# A helical minibinder on an EfeO-type cupredoxin-like domain

The starting design is a 63-residue minibinder whose three helices lie against the strands and loops of a bacterial EfeO-type cupredoxin-like domain-containing protein.

Target sequence: MHMPKATAQPGKAVAAKTVAIKNFAFAPAAVKVPVGTTVTWTNTDEEPHTVSATSGPFRSGTLMTGATYRYTFTKPGKYRYLCTIHPFMLGTVVVTQ

Starting design: QNMDFGKLPKIFFELIPDFTFEEQKQTLGLLEKALIKNENDPKKFKMYQDLVEELREYLEAQL

Computed backbone of the complex, before any changes:
């Protein structure tokens, strides 16, 4: 397995405020929203997952199948997160002015 | 639901470079804990072992 270059960005950040948790991934993995947007995560896997900021303020706790988590972003920035149960599951929310 | 052990490491390695160095180190710690937790599941153990090894090498290359 070969790591991409250090300067690589996440794939394309898409304009979306809903993220599915499915197949051990956040879909889309990178989203872009304006300040004031509430982003909703829904766990569609049978396995439990979390939405846990690496350096930001949001943490869902354990989301069982069908559970949702919502967070409203009030400050611009790039918010990286992961699943603490499956730490290879990474995601990013880009919050624009 | 079954993990796709051939596909999931590739997705991880596409995303991790956008994390900060400190976030990458935090992620490595979590992966190391997941490796230990899955020591009795050979497929999951191997996946976490590969992720840990590759991320360690990536972080070393950044220094």
């Amino acid at each position: 397995m070969h790591m991409p270059k250090a300067t690589a960005q996440p794939g394309k950040a898409v304009a979306a405020k809903t993220v599915a948790i499915k197949n051990f991934a956040f879909a889309p993995a990178a989203v872009k929203v304006p300040v004031g947007t509430t982003v909703t995560w829904t766990n569609t896997d049978e396995e439990p997952h979390t939405v846990s900021a690496t350096s930001g303020p949001f943490r869902s706790g354990t989301l069982m199948t069908g559970a949702t988590y919502r967070y409203t972003f009030t400050k611009p920035g790039k918010y990286r997160y992961l699943c603490t149960i499956h730490p290879f599951m990474l995601g990013t929310v880009v919050v624009t002015q | 639901q079954n993990m796709d052990f051939g596909k999931l490491p590739k997705i991880f390695f596409e995303l991790i470079p956008d994390f900060t160095f400190e976030e990458q180190k935090q992620t490595l710690g979590l992966l190391e804990k997941a490796l230990i937790k899955n020591e009795n599941d050979p497929k999951k153990f191997k996946m976490y072992q590969d992720l840990v090894e590759e991320l360690r090498e990536y972080l070393e290359a950044q220094l």

Every structure and every verdict on binding here comes from computation, not experiment.

The target's loop residue Phe88 is surrounded by binder Met3, Leu8, Phe12, Met47, Tyr48 and Leu51. Helix 1 covers the target's strand residue Leu90, while helix 2 crosses target Leu82 and Pro87 and makes polar contacts through binder Glu23. Helix 3 also meets the target's N-terminal stretch.

## The hydrophobic face around target Phe88

Round 1 combines Leu8Ala and Pro9Phe in helix 1 with Glu53Lys in helix 3, and the variant ranks far worse than the start. Only Leu8 had a steady interface role, against target Phe24 and Phe88, and the binder can no longer be placed reliably. Shrinking it need not be the cause, since replacing a proline could also reshape the start of the helix.

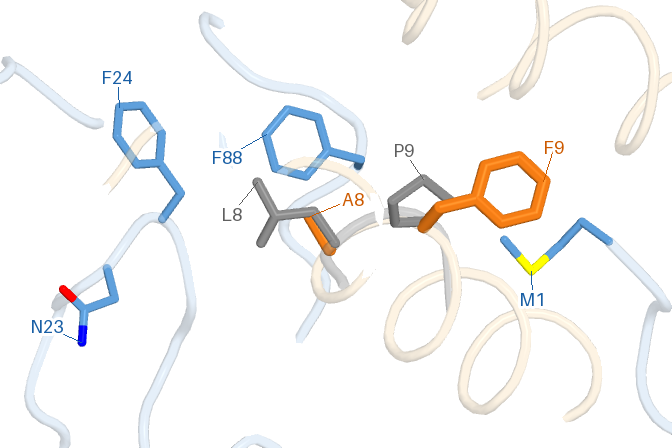
Leu8Ala and Pro9Phe are overlaid on the earlier pose near target Phe24 and Phe88, with old side chains gray, new ones orange and target residues blue. In every panel, a dashed line is a polar contact in that particular model; only those that persist from model to model count as bonds in the text.

Round 2 makes the single swap Leu30Ala in helix 2, and predicted binding is greatly reduced. The leucine spans target Leu82 and Pro87, and without it no convincing complex forms. A methyl group is probably too short to cover that nonpolar patch.

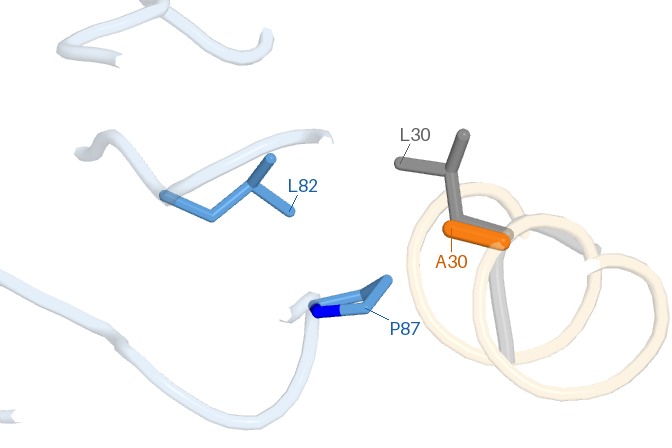
Leu30Ala is overlaid on the earlier pose beside target Leu82 and Pro87.

With Phe19Ile, Leu51Arg and Tyr58Gln in round 3, the modelled interface deteriorates, and the binder sits differently. Its loop residue 19 leaves target Thr54, Arg80 and Leu90 and merely grazes Arg59. On helix 3, residue 51 moves from target Phe88 to Pro87, and residue 58 lets go of target Met3 and Ala6. Any of the swaps could drive the shift.

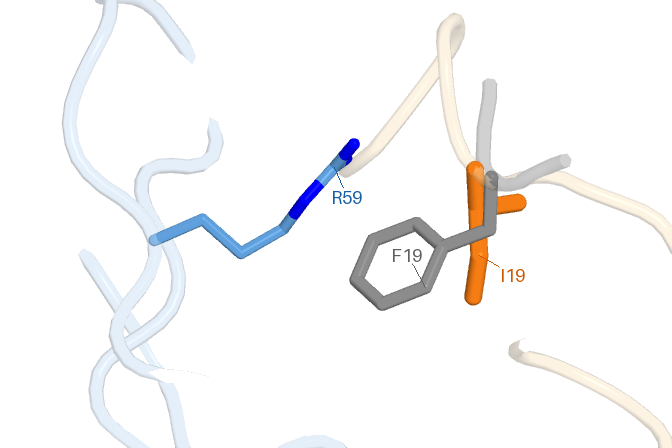
Phe19Ile appears near target Arg59, with the old binder overlaid on the new pose.

Round 4 brings Ile16Thr, Gln26Met and Tyr48Arg, one per helix, and underperforms badly in silico. Ile16 lay on target Leu90 and Tyr48 on target Phe88, while Gln26 only brushed target Thr54. The variant has no dependable pose, plausibly because two hydrophobic contacts turn polar or charged at once.

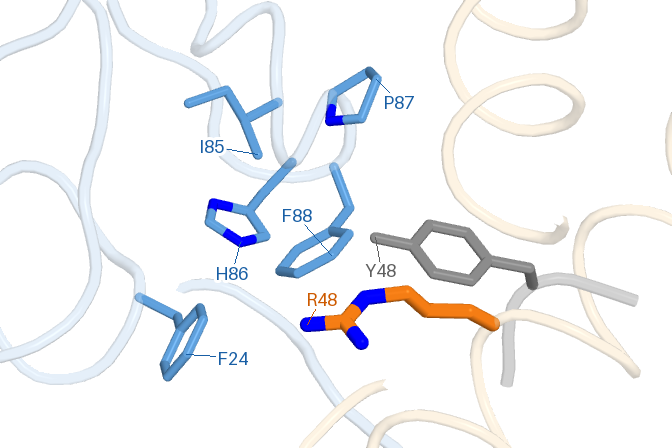
Tyr48Arg is shown with target Phe24 and the loop from Ile85 to Phe88.

Round 5 applies Leu8Asp alone, and predicted binding is improved, making this the best design so far. The aspartate gives up the leucine's packing on target Phe24 and Phe88 and finds no lasting partner, so its contacts do not explain the gain. Aspartate often suits the first turn of a helix, which may help here. Losing this leucine is evidently not enough to account for round 1.

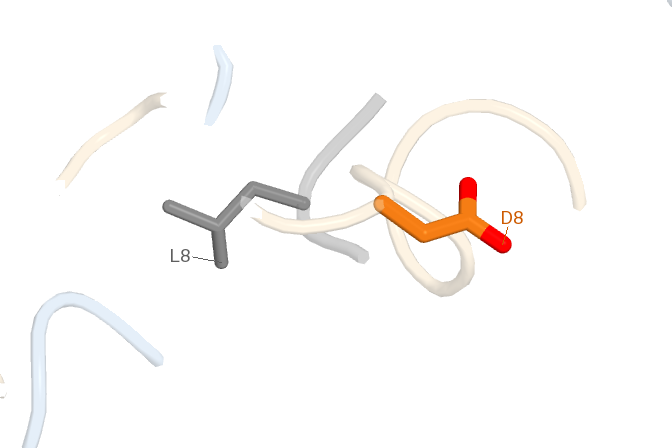
Leu8Asp is shown with the old binder overlaid on the new pose and no target residue close enough to draw.

Built on the Asp8 design, round 6 adds Phe5Ser, Leu30Met and Tyr48Trp, and ranks worse. In that design, Phe5 of the binder's N-terminal loop rests on target Phe24, His86 and Phe88, all of which serine loses. Met30 keeps the leucine's partners, and Trp48 spreads from target Phe88 onto His86 and Pro87. The missing phenyl ring is a likely cause, although the other two swaps could fit less well despite their contacts.

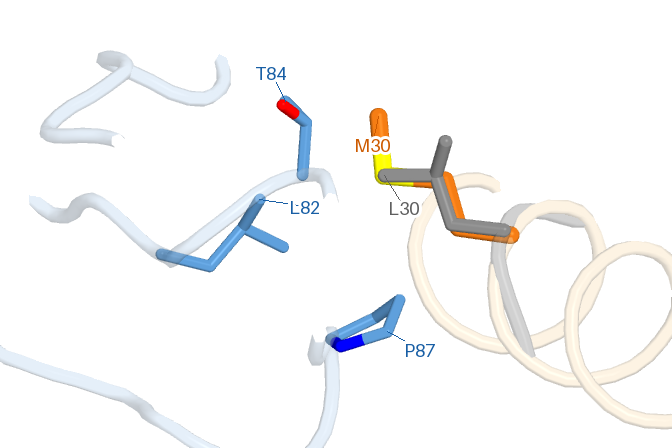
Leu30Met is drawn with target Leu82, Thr84 and Pro87.

Round 7 tries Phe12Ala, Glu14Lys and Tyr48Arg, and the modelled interface deteriorates sharply, leaving no trustworthy placement. Phe12 had bridged target Phe88 and Leu90, whereas Glu14 had no regular partner. With Tyr48 also replaced, target Phe88 loses two aromatic neighbours, whose separate shares cannot be told apart.

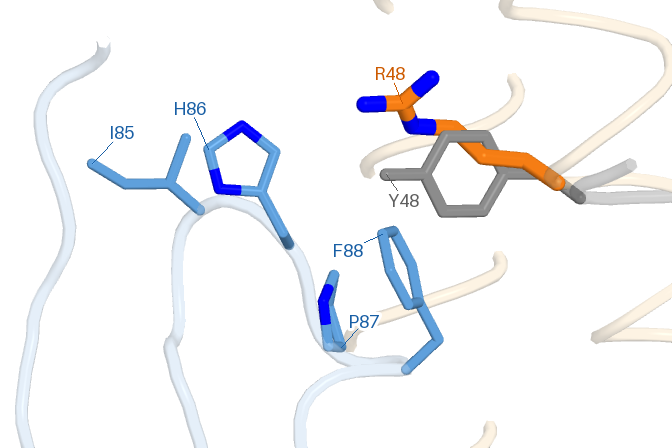
Tyr48Arg is overlaid on the earlier pose beside target Ile85, His86, Pro87 and Phe88.

## The polar patch at target Arg80 and the interface rim

Phe5Met, Glu23Ile and Tyr48Gln make up round 8, which ranks far worse. Binder Glu23 hydrogen-bonds to target Thr54 and Ser55 and forms a salt bridge with Arg80, and isoleucine can do neither. That could explain why the pose becomes uncertain, but two rings leave target Phe88 as well.

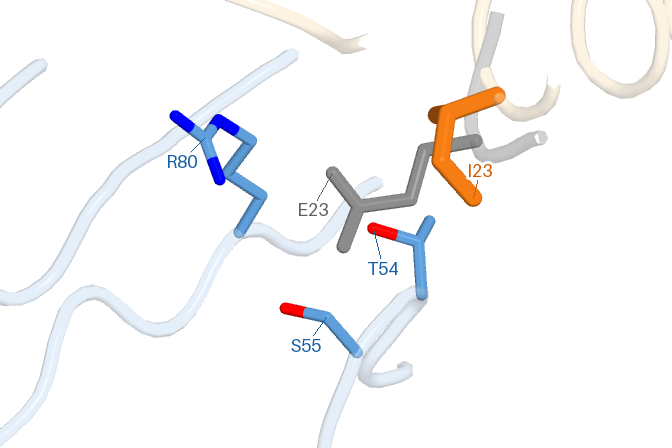
Glu23Ile is shown with target Thr54, Ser55 and Arg80.

In round 9, Leu15Asn in helix 1 leaves predicted binding essentially unchanged, and the swap is not kept. Asparagine still meets target Leu90 but no longer Gly91, and binder Asp18 stops packing against target Lys78. Position 15 apparently does not need a hydrophobic side chain.

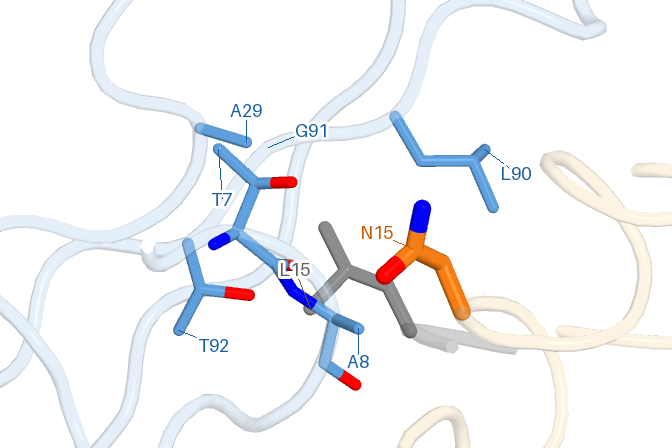
Leu15Asn appears near target Ala29, Leu90, Gly91 and Thr92.

Round 10, with Met3Asn, Phe5Val and Leu51Val, underperforms the Asp8 design in silico. Binder residue 3 now only skims target Phe24 and Glu47, where methionine had packed. Val5 keeps target Phe24 and Phe88 but loses His86, and Val51 falls short of Phe88. The cost may be the sum of several small losses in coverage.

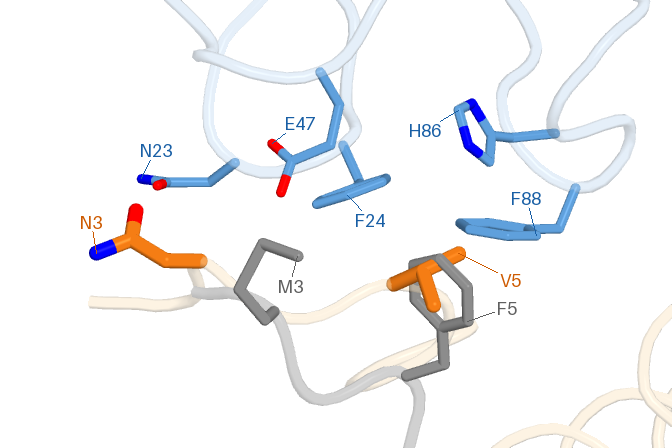
Phe5Val and Met3Asn are drawn with target Asn23, Phe24, Glu47, His86 and Phe88.

Round 11 introduces Leu15Phe, which ranks about level and is set aside. The ring keeps target Leu90 and trades Gly91 for Pro10, Ala29 and Ala30. Since leucine, asparagine and phenylalanine fare alike, this edge seems to offer little reward for extra surface.

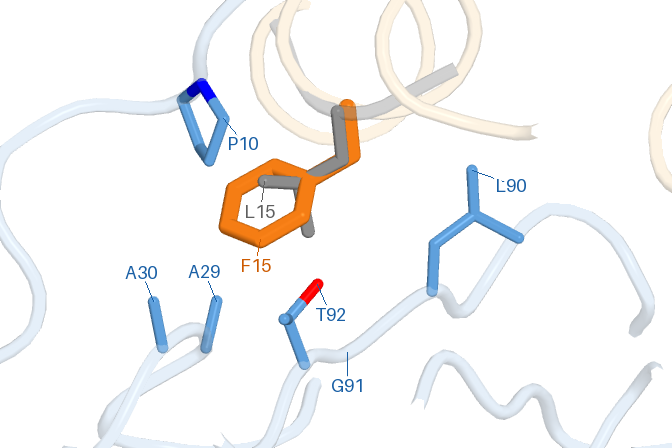
Leu15Phe is shown among target Pro10, Ala29, Ala30 and Leu90.

Glu57Asp, in round 12, makes no appreciable difference to predicted binding and is not carried forward. Neither acid engages the target steadily from this spot on helix 3, and the charge is preserved.

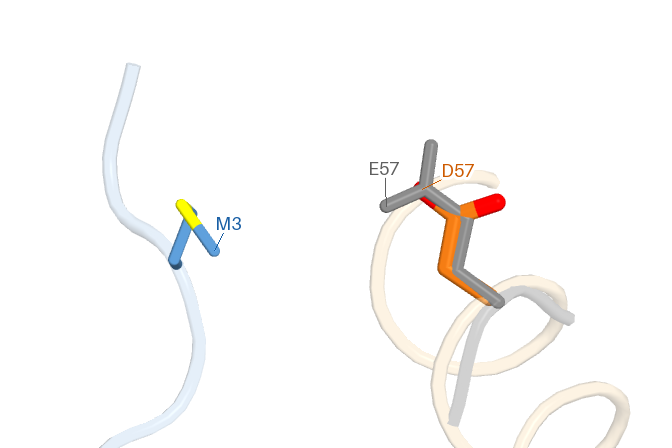
Glu57Asp is drawn near target Met3.

Round 13 tests Glu23Thr by itself, and predicted binding is greatly reduced, with no reliable complex remaining. Threonine can hydrogen-bond, but it is shorter and uncharged. The glutamate's reach and charge are probably what let it engage target Thr54, Ser55 and Arg80 together, which also fits round 8.

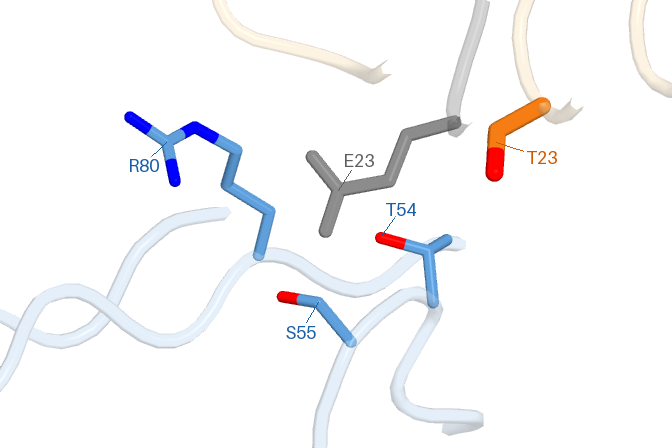
Glu23Thr appears beside target Thr54, Ser55 and Arg80.

Round 14 joins Asn2Pro, Leu15Asn and Lys33Val, and it outperforms the Asp8 design in silico, so all three are kept. Residues 2 and 33 have no persistent target contact before or after, and Asn15 again retains only target Leu90. Elsewhere, binder Glu54 gains target Met3, while binder Phe5 loses target Phe88. Because Leu15Asn alone was neutral, the other swaps probably contribute, perhaps through the binder's own conformation, but the contacts give no clear reason.

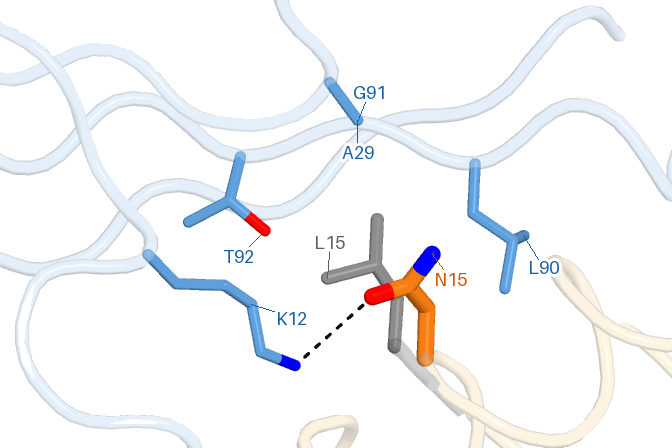
Leu15Asn is shown with target Lys12, Ala29, Leu90, Gly91 and Thr92.

## Helix 2 across target Leu82 and Pro87

Round 15 repeats Leu30Ala on the new best design so far, and it ranks far worse. Removing the leucine from target Leu82 and Pro87 again leaves the binder without a well-defined pose. The same result in two backgrounds argues that bulk matters here.

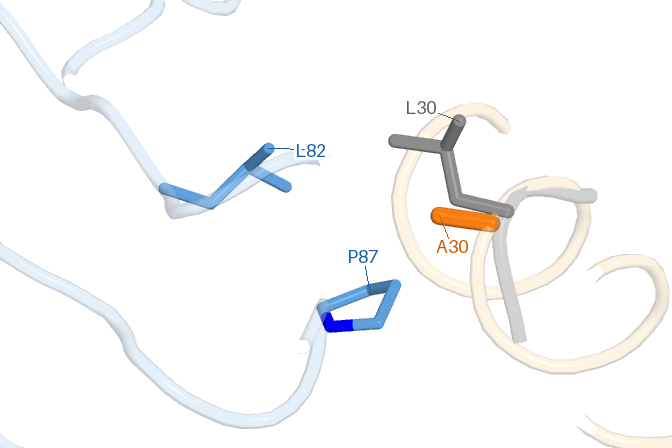
Leu30Ala is superposed on the earlier pose with target Leu82 and Pro87.

Round 16 combines Lys7Arg, Thr27Val and Glu53Lys, and performs about equally in silico, so none is retained. Lys7 only grazed target Asn23, whereas Arg7 hydrogen-bonds to the backbone of target Phe24. Val27 sits more lightly on target Leu82 than threonine did, residue 53 stays unengaged, and binder Phe5 regains target Phe88. The new hydrogen bond may do little more than replace one to water.

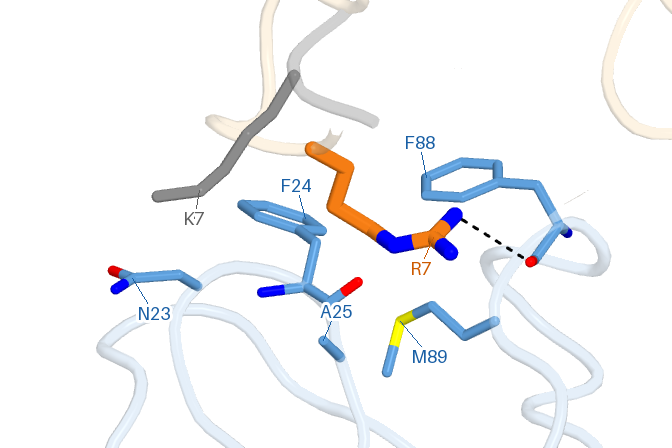
Lys7Arg is drawn with target Asn23, Phe24, Ala25 and Phe88.

Round 17 takes Thr27Val alone, and predicted binding is again about unchanged, leaving the best design so far in place. Exchanging a hydroxyl for a methyl turns packing on target Leu82 into glancing contact with Leu82, Pro87 and Leu90. The two similarly shaped side chains appear interchangeable.

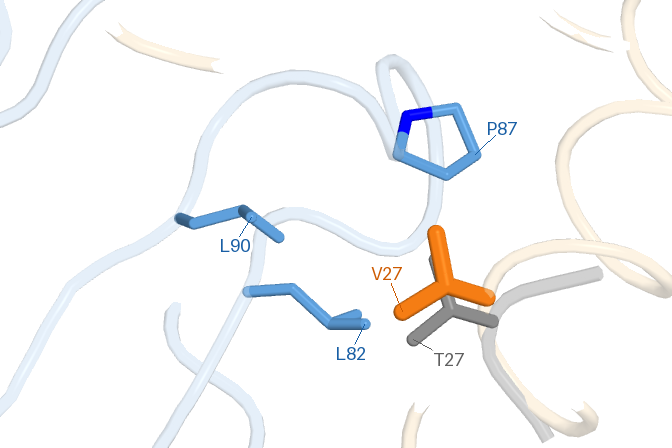
Thr27Val is shown beside target Leu82, Pro87 and Leu90.

In round 18, Gly6Lys, Thr27Val and Leu51Ile come together, and the modelled interface improves, so they are kept. Loop residue 6 has no steady target partner either way, Val27 makes the same light contacts, and Ile51 touches target Phe88 less than leucine did. The gains lie elsewhere, as binder Met3, Leu31 and Ala34 settle on target His86, Phe88 and Pro87, respectively. This suggests a subtle reseating on that loop, although no single swap can take the credit.

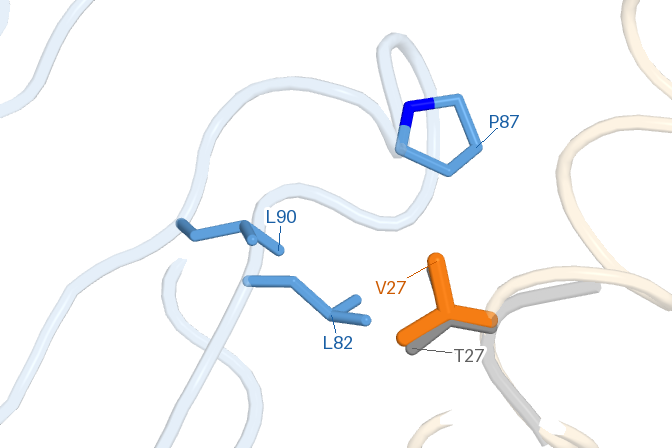
Thr27Val appears with target Leu82, Pro87 and Leu90.

## The whole interface

The round 18 design is the best overall and ranks far better than the start. It carries Asn2Pro, Gly6Lys, Leu8Asp, Leu15Asn, Thr27Val, Lys33Val and Leu51Ile. Its interface is predicted with confidence, and in it Asp8 does lie against target Phe88, while Phe5 is no longer among the steady contacts.

Final design: QPMDFKKDPKIFFENIPDFTFEEQKQVLGLLEVALIKNENDPKKFKMYQDIVEELREYLEAQL

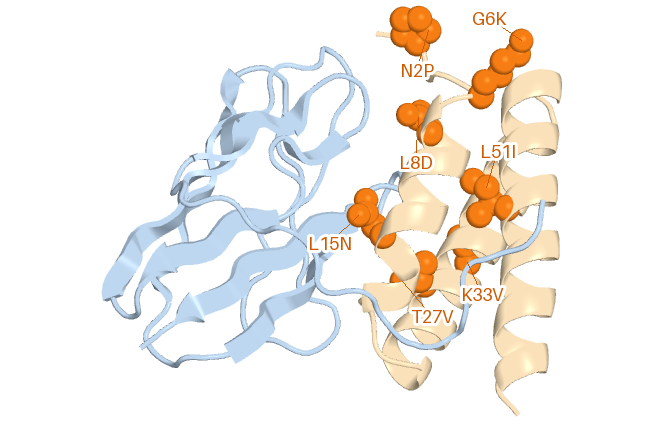
The whole final complex shows the target in pale blue and the binder in pale orange, with side chains that differ from the start as orange spheres.

The predictions favor a hydrophobic face with a charged anchor beside it. The clearest evidence, from single swaps, supports a long acidic side chain, Glu23, against target Thr54, Ser55 and Arg80, and a bulky nonpolar one, Leu30, across target Leu82 and Pro87. Combined swaps suggest, less firmly, keeping aromatic Phe12 and Tyr48 around target Phe88, and hydrophobic Ile16 and Phe19 over target Leu90.

Binder position 15 accepts varied chemistry, positions 27 and 57 accept conservative swaps, and position 8 does better with aspartate than leucine. The predictions disfavor shortening or neutralizing the anchor, trimming the central hydrophobic residues and, probably, putting arginine or glutamine at position 48. Extra rim contacts bring no evident benefit, and every predicted gain comes with the anchor and central residues intact.